# A nanobody interface with a DUF4258 domain-containing protein

The target was a DUF4258 domain-containing protein from Actinomycetes.

Target sequence: MRIRVTRSARKYRIGNGHIIAALVSADAPIIDGDARTYVGVDDRGVALEIVVVPDDRRPGGWAVIHAMPTSYRIRSVGGEHREG

Starting nanobody, numbered sequentially along the chain: QVQLQESGGGLVQAGGSLRLSCAASGRTSSLKAMGWFRQAPGKEREFVAAILLSSGSTYDADSVKGRFAISRDNAKNTVYLQMNSLKPEDTAVYYCAAQENKYFVEREDFYDYWGQGTQVTVSS

In silico complex, binder last:
């Protein structure tokens, strides 16, 4: 696999299998420079925000630097609980 | 593991200045960015400033732009926050944070290590 899960990606304790499941299910990423942000639902039904960047250890590979349940992203929801 | 220790907080009158310091120890060679966040009573923690450790590039929140400046001392793994023209609304606990990546420096959820915070109180 050309994806490496870094220590940074483990700070929310999401297992590698859940990360991969969410990446497989995710729609097209948001691209910001080198970074790609995926939102996908993992094998448990949990929506994850996952960020990958080019792997500085392996050309052509990707490193997961962030994996977090989207429910933790309060600031990104604009301060509202409601859809809309 | 990385440990961060803030210092330099305190009480200051409006219009005054303070300089915060944050010393990093442990496996500091893995760090690529360091920054400052603050949390006022009853509010969410918010981004203040960050610096990329290799390039020295800096990022400031709009609310502090022109008044605060982040800088670094790479020889000692220490970053500083120079705070000038302080206002009562700058009153908060200031947290030093560090990440092993250089992306999304304004988002606290990308930071791997945090200090315990230092209180800054600006009186009118």
């Amino acid at each position: 696999m050309r994806i490496r899960v870094t220590r940074s990606a483990r700070k929310y304790r999401i297992g590698n299998g859940h990360i991969i499941a969410a990446l497989v299910s995710a729609d097209a990423p948001i691209i910001d420079g080198d970074a790609r942000t995926y939102v996908g639902v993992d094998d448990r039904g949990v929506a994850l925000e996952i960020v990958v960047v080019p792997d500085d250890r392996r050309p052509g590979g990707w490193a997961v630097i962030h994996a977090m349940p989207t429910s933790y992203r309060i600031r990104s929801v604009g301060g509202e609980h409601r859809e809309g | 593991q990385v440990q961060l220790q803030e210092s330099g907080g305190g009480l200051v009158q409006a219009g005054g200045s303070l300089r915060l310091s944050c010393a990093a120890s442990g496996r500091t060679s893995s760090l690529k960015a360091m920054g400052w966040f603050r949390q006022a009573p009853g509010k969410e923690r918010e981004f203040v400033a960050a610096i990329l450790l290799s390039s020295g590039s800096t990022y400031d929140a709009d609310s502090v732009k022109g008044r605060f400046a982040i800088s670094r001392d790479n020889a000692k793994n220490t970053v500083y926050l120079q705070m000038n023209s302080l206002k009562p609304e700058d009153t908060a606990v200031y947290y030093c944070a560090a990440q092993e990546n250089k992306y999304f420096v304004e988002r606290e959820d990308f930071y791997d290590y945090w200090g315990q915070g230092t209180q800054v109180t600006v009186s009118s």

Every structure and outcome described here was predicted by computer, and none has been tested experimentally.

## The aromatic residues of CDR3 and their neighbours

Round 1 made the binder edit Tyr111Gln, and predicted affinity was far lower than for the starting design, which remained the incumbent, or best design so far. Tyr111, in the CDR3 loop, had only grazed the target's Lys11, yet the variant could not be placed reliably on the target. So slight a contact does not explain the loss; the ring may have supported the loop's shape.

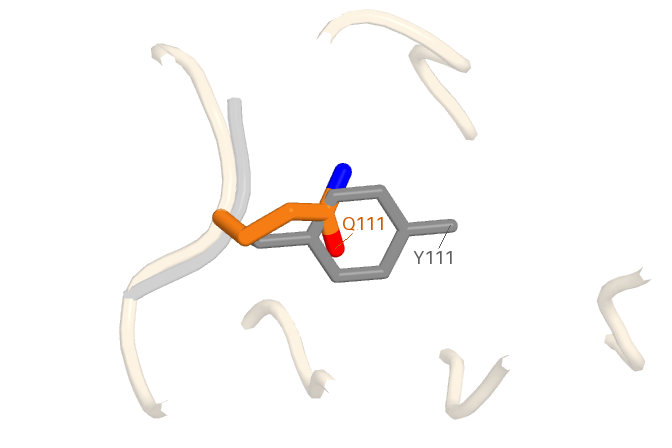
Tyr111Gln is overlaid on the earlier pose, old side chain gray and new one orange, with no target residue (blue in the close-ups) near enough to draw. The close-ups each come from a single predicted structure, whose polar contacts are dashed; the text follows the consensus of the predictions, so the two can differ.

In round 2, Tyr103Ser came out far behind in the prediction. This CDR3 tyrosine had rested against the target's Asp34, Ala35, Val53 and Ile65, and with serine no dependable complex emerged. Serine was probably too small and polar to cover that largely nonpolar patch.

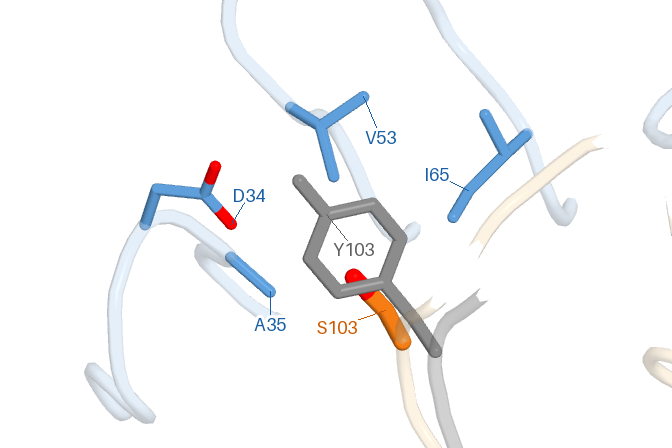
Tyr103Ser is shown with the target's Asp34, Ala35, Val53 and Ile65.

Round 3 paired Arg27Trp in CDR1 with Phe104Met in CDR3 and was predicted to diminish binding sharply. The binder's Arg27 had sat near another positive charge, the target's Arg7, while Phe104 had lain against the target's Val51. The variant's placement was uncertain. Any relief of repulsion may have been outweighed by tryptophan's bulk or the loss of the phenyl ring.

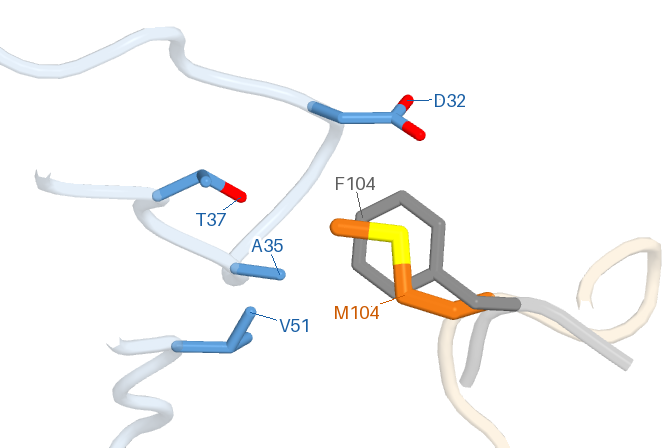
Phe104Met is shown with the target's Asp32, Ala35, Thr37 and Val51.

Round 4 combined Ala33Val, Phe110Leu and Asp112Tyr, and predicted affinity was lower. Position 33, in CDR1, made no lasting contact in either form. Phe110 had touched the target's Val51 and His66, whereas leucine reached only His66. Asp112 had offered a hydrogen bond to the target's Ser8 and a salt bridge to its Lys11; tyrosine instead leaned on the target's Arg7 and Lys11.

Nearby, the binder's Asn101 lost its hydrogen bond to target Ser8, Phe104 gained contact with target Asp32, and Asp109 exchanged contact with target Met68 for a hydrogen bond to target His66. With so much rearranged, no single edit could be blamed.

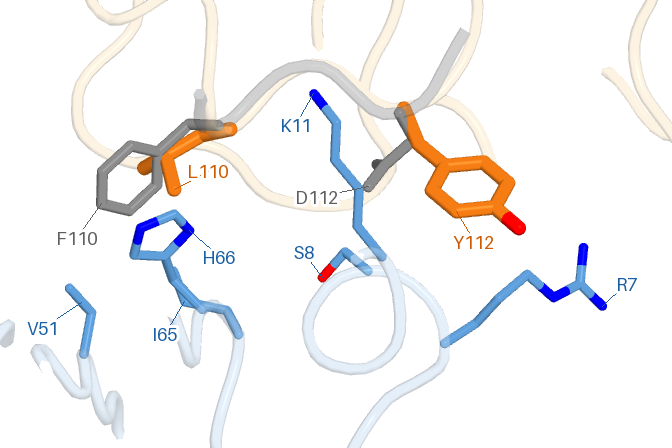
Phe110Leu and Asp112Tyr appear with the target's Arg7, Ser8, Lys11, Val51, Ile65 and His66.

Asn101Gln and Tyr103Leu, in round 5, fell far behind the incumbent in the prediction. Besides its hydrogen bond to target Ser8, Asn101 had shared the target's Ile65 with Tyr103. The variant found no convincing position. Glutamine's extra length may have misplaced the amide, or leucine may have been a poor substitute for a broad, flat ring.

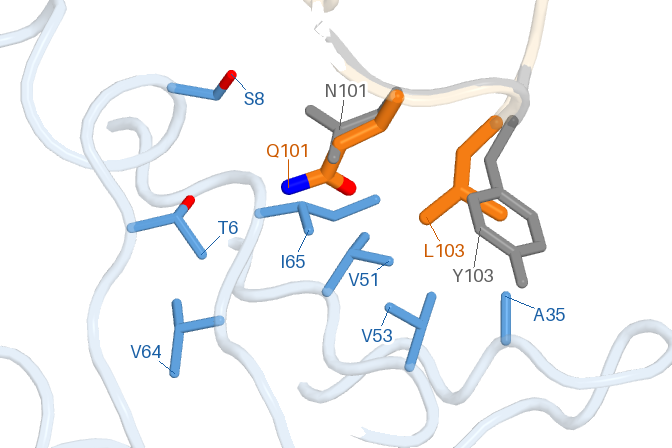
Asn101Gln and Tyr103Leu are overlaid on the earlier pose, near the target's Ser8, Ala35, Val53 and Ile65.

## Charged side chains around the nonpolar patch

Round 6 introduced Arg107Leu, Asp109Gly and Asp112Gly, and predicted affinity was much lower. The edits removed the side chains forming salt bridges from Arg107 to target Glu49 and from Asp112 to target Lys11. Asp109 had lain against the target's Tyr12, His66 and Met68, close to the like charge of Glu49. No reliable complex was modelled, perhaps because charge pairing was lost or the glycines loosened CDR3.

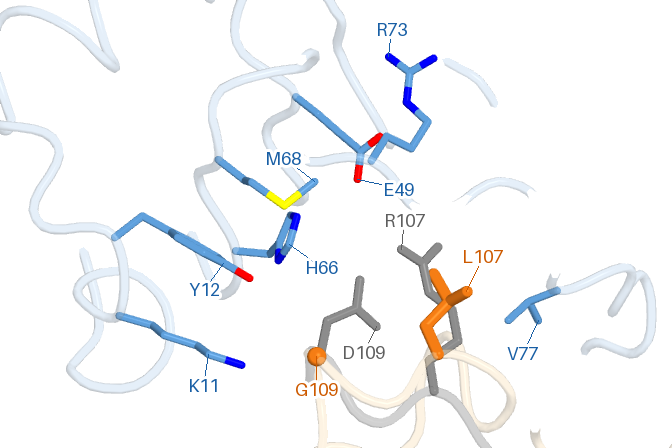
Arg107Leu and Asp109Gly appear with the target's Lys11, Tyr12, Glu49, His66 and Met68.

In round 7, Arg27Lys, Tyr103Asp and Tyr113Phe together were predicted to diminish binding greatly. Lysine kept the positive charge near the target's Arg7, a residue that the binder's Tyr113 had only brushed. The variant had no trustworthy placement. Tyr103Asp was the likeliest cause, though not isolated, since it put a short acid where a ring had met nonpolar residues and the target's Asp34.

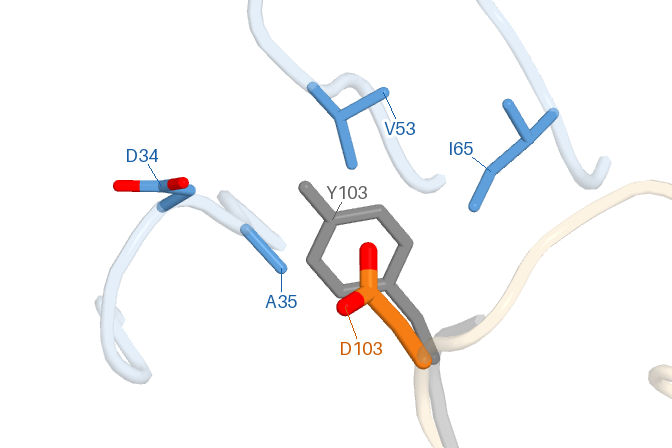
Tyr103Asp is overlaid on the earlier pose, beside the target's Asp34, Ala35, Val53 and Ile65.

Round 8 tested Phe104Trp alone, and predicted affinity was far lower. Phenylalanine had fitted against Val51 on a target strand, but with tryptophan the binding geometry was unresolved. Being aromatic was evidently not enough, and the larger ring system may not have suited the space.

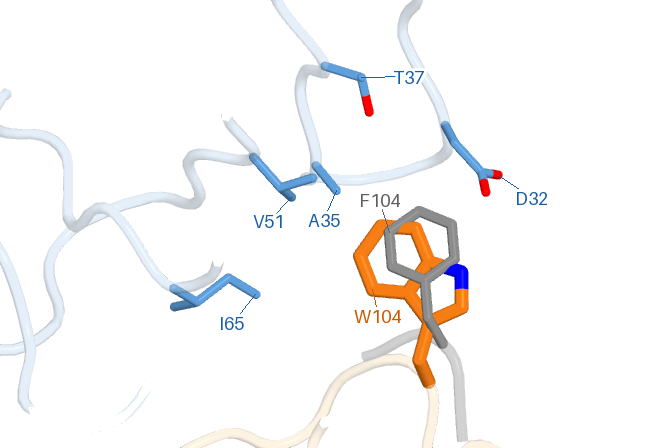
Phe104Trp is shown with the target's Asp32, Ala35, Thr37, Val51 and Ile65.

With Glu100Leu, Asn101Phe and Asp112Asn, round 9 came out far behind in the prediction. All three original CDR3 residues had engaged a target helix: Glu100 paired with its Arg7, Asn101 hydrogen-bonded to its Ser8, and Asp112 reached its Ser8 and Lys11. The variant could not be positioned with confidence, plausibly because too much polar complementarity went at once. The starting design was still the incumbent.

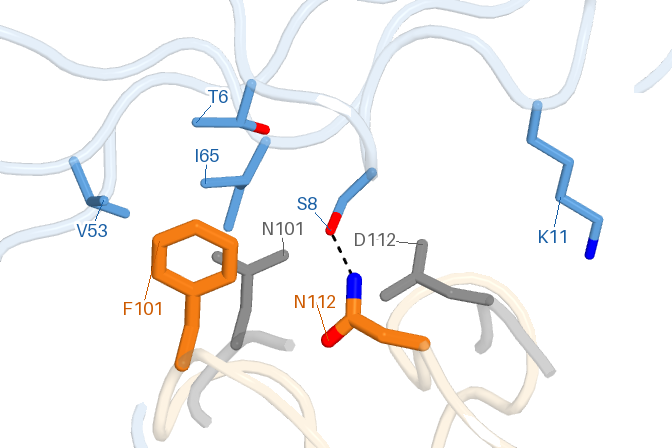
Asn101Phe and Asp112Asn appear with the target's Thr6, Ser8, Lys11, Val53 and Ile65.

## CDR2 and the middle of CDR3

Round 10 paired Leu52Arg in CDR2 with Glu108Pro in CDR3, and predicted affinity was higher. Neither position held a persistent contact with the target before or after, so direct contacts do not explain the gain. Proline may have steadied the loop by restricting its backbone, but it was not tested alone. Both edits were carried forward in the new incumbent.

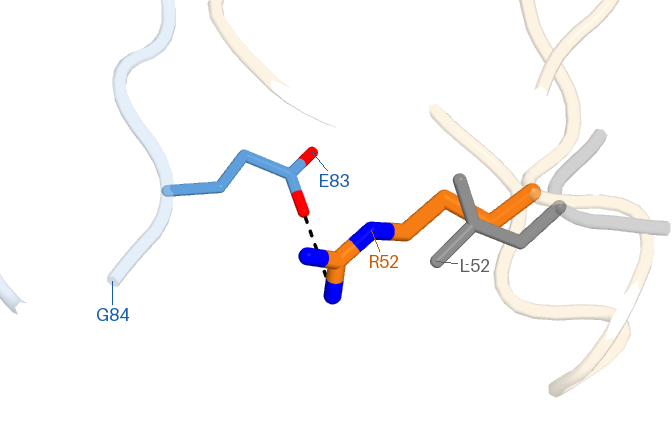
Leu52Arg is shown with the target's Glu83 and Gly84.

Phe104Glu, in round 11, was predicted to diminish binding severely. In the incumbent, the ring lay against the target's Ala35 and Val51; with glutamate there was no credible placement. Burying a charge against nonpolar side chains is costly, which probably contributed here.

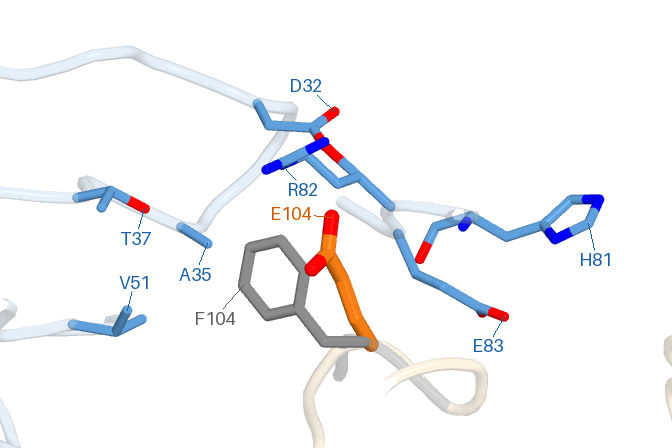
Phe104Glu is overlaid on the earlier pose, near the target's Asp32, Ala35, Thr37 and Val51.

Round 12 made the edit Arg52Ser and came out behind in the prediction. Neither residue touched the target consistently, leaving the contacts silent on the cause. The binder's position 52 nevertheless mattered, since nothing else had been changed, and the incumbent kept arginine.

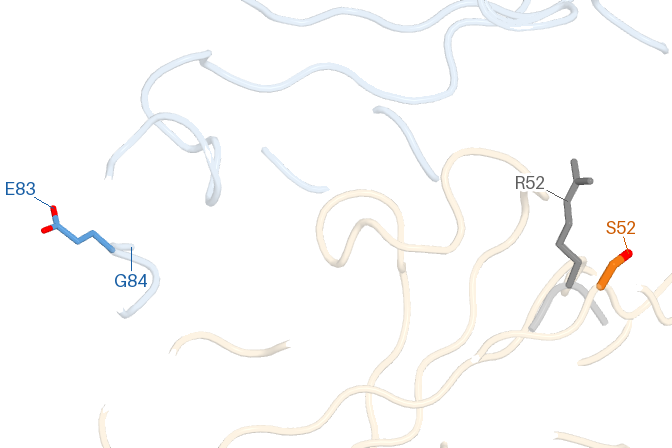
Arg52Ser is shown with the target's Glu83 and Gly84.

Round 13 combined Arg52Glu, Gln99Ser and Asp109Ser, which together were predicted to boost binding. Positions 52 and 99 had no stable target contact before or after. Ser109 kept the backbone hydrogen bond to target Lys11 that Asp109 made in the incumbent, but no longer touched target Met68. The binder also shifted, bringing Phe104 against target Asp32 and breaking the hydrogen bond from Asn101 to target Ser8.

Removing an acid that had started out near the target's Glu49 may have helped, although no variant isolated that edit. The result also argued against a simple need for positive charge at binder position 52. All three edits entered the incumbent.

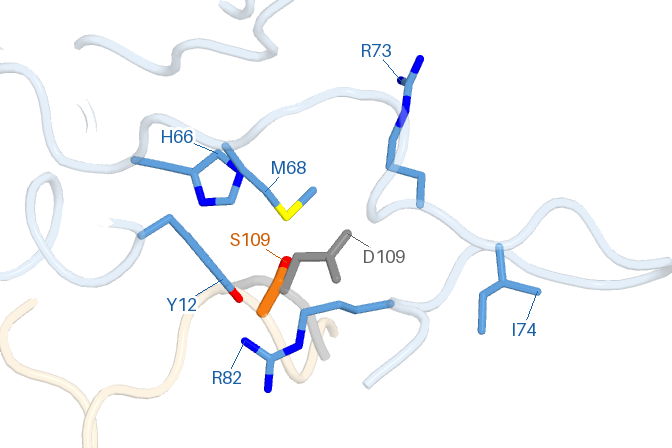
Asp109Ser is shown with the target's Tyr12, His66, Met68 and Arg73.

After Arg107Asn in round 14, predicted affinity was lower. Arginine had formed salt bridges with the target's Glu49 and Glu80, whereas asparagine made no lasting contact, and the binder's Ser109 lost its backbone hydrogen bond to target Lys11. A short, neutral amide apparently lacked the reach and charge for this acidic site.

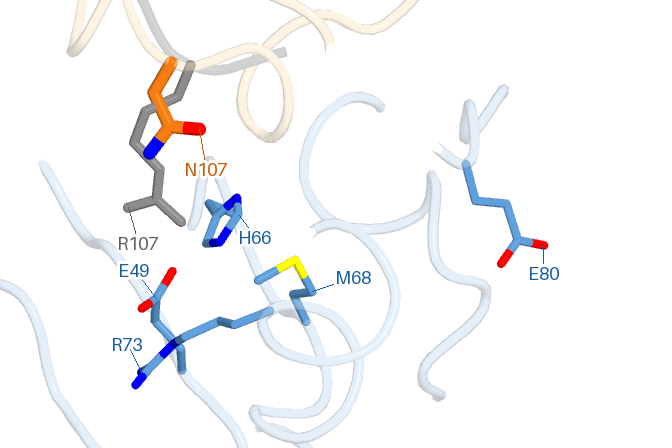
Arg107Asn is shown with the target's Glu49, His66, Met68, Arg73 and Glu80.

## The flanks of CDR3 and the target helix

Round 15 brought Phe110Thr and Tyr111Asp, and the pair came out far behind in the prediction. Phe110 had nestled against the target's Val51, Ile65 and His66, while Tyr111 only skimmed its Lys11. With both rings gone, no dependable complex emerged. Lost nonpolar packing, lost loop support or both could account for this.

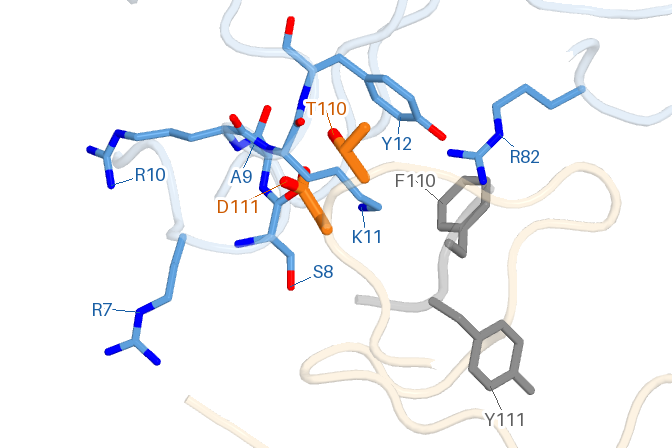
Phe110Thr and Tyr111Asp are overlaid on the earlier pose, near the target's Arg7, Ser8, Lys11 and Tyr12.

For round 16, with Phe110Ile, Asp112Gly and Tyr113Phe, predicted affinity was much lower. The edits replaced the ring facing the target's Val51, Ile65 and His66, removed the side chain bonded to its Ser8 and Lys11, and altered a marginal contact with its Arg7. The variant's position was uncertain. As with leucine in round 4, an aliphatic residue may have filled the Phe110 site poorly, though glycine could also have loosened the loop.

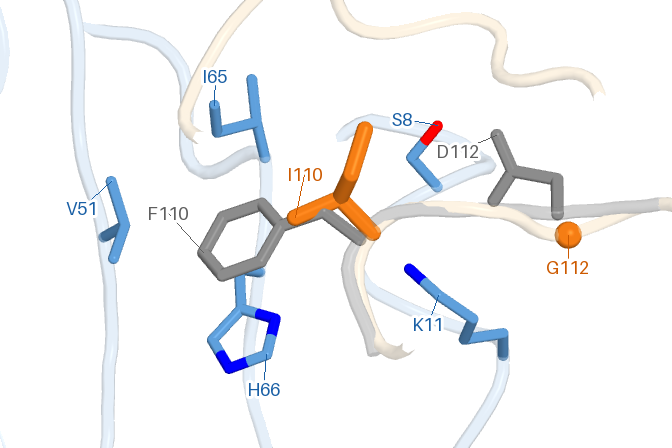
Phe110Ile and Asp112Gly are overlaid on the earlier pose, with the target's Ser8, Lys11, Val51, Ile65 and His66.

Glu100Asp and Arg107Gln, in round 17, were predicted to diminish binding steeply. Aspartate shortened the side chain paired with the target's Arg7, and glutamine removed the charge paired with its Glu49 and Glu80. No reliable placement resulted, suggesting that even mild substitutions can be costly when they disturb separate salt bridges together.

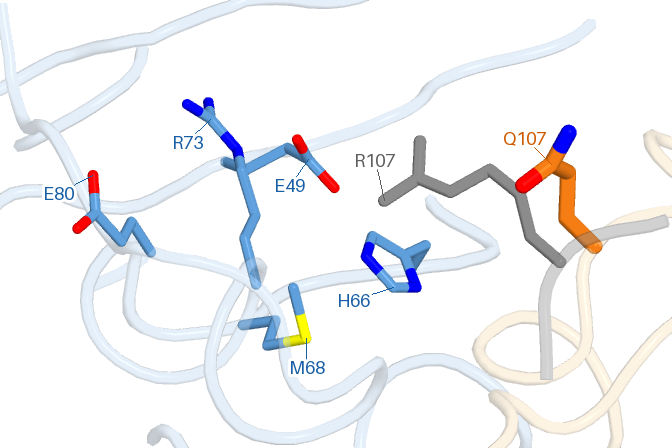
Arg107Gln is shown with the target's Glu49, His66, Met68, Arg73 and Glu80.

Round 18 tested Asp112Leu alone, and it came out ahead in the prediction. Leucine gave up aspartate's hydrogen bond to target Ser8 and salt bridge with target Lys11, and instead lay against the target's Arg7 and Lys11. The binder's Pro108 and Tyr111 gained backbone hydrogen bonds to that lysine, while Ser109 lost its own.

Arginine and lysine carry their charges on long hydrocarbon stems, so leucine probably found nonpolar surface there while the backbone supplied polar partners. This variant became the incumbent. Earlier edits at position 112 had all belonged to combinations that fell behind, which shows how little a combined result says about any one position.

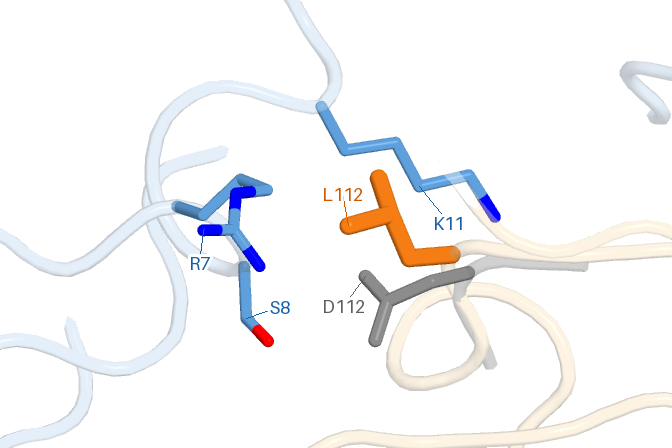
Asp112Leu is shown with the target's Arg7, Ser8 and Lys11.

## The whole interface

The best design overall was the incumbent from round 18, with predicted affinity far higher than at the start and a confidently modelled interface. Relative to the starting nanobody, it carried Leu52Glu, Gln99Ser, Glu108Pro, Asp109Ser and Asp112Leu.

Final sequence: QVQLQESGGGLVQAGGSLRLSCAASGRTSSLKAMGWFRQAPGKEREFVAAIELSSGSTYDADSVKGRFAISRDNAKNTVYLQMNSLKPEDTAVYYCAASENKYFVERPSFYLYWGQGTQVTVSS

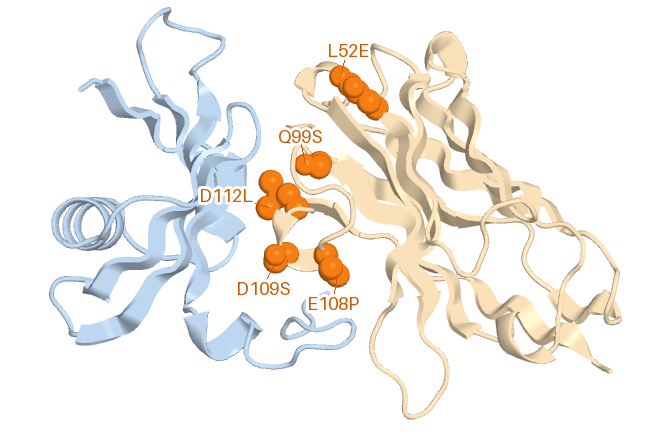
The whole final complex is shown with the target pale blue, the binder pale orange and the side chains that differ from the start as orange spheres.

The predictions favored an interface carried by CDR3, with aromatic rings over the target's strands. In the final design, the binder's Tyr103 covered target Asp34, Ala35, Val53 and Ile65; its Phe104 met target Asp32, Ala35 and Val51; and its Phe110 met target Val51, Ile65 and His66. The binder's Asn101 also rested on target Ile65, and tyrosine was preferred to glutamine at position 111 despite its slight initial contact.

Around these rings, the favored design kept long, complementary charges: binder Arg107 with target Glu49 and Glu80, binder Glu100 with target Arg7, and the unedited CDR1 residue Lys32 with target Asp56. Against the target's Arg7 and Lys11, however, leucine was preferred to aspartate at position 112. Pro108 and a small, neutral Ser109, which ended up touching target Tyr12 and hydrogen-bonding to target Glu80, were favored only as parts of combined edits.

The predictions argued against shrinking the binder's Tyr103, enlarging or charging Phe104, removing the ring of Tyr111, or making Arg107 short and neutral. Replacing Phe110, altering Glu100 or Asn101, and adding glycines to CDR3 also looked unfavorable, though that evidence came only from rounds with several edits.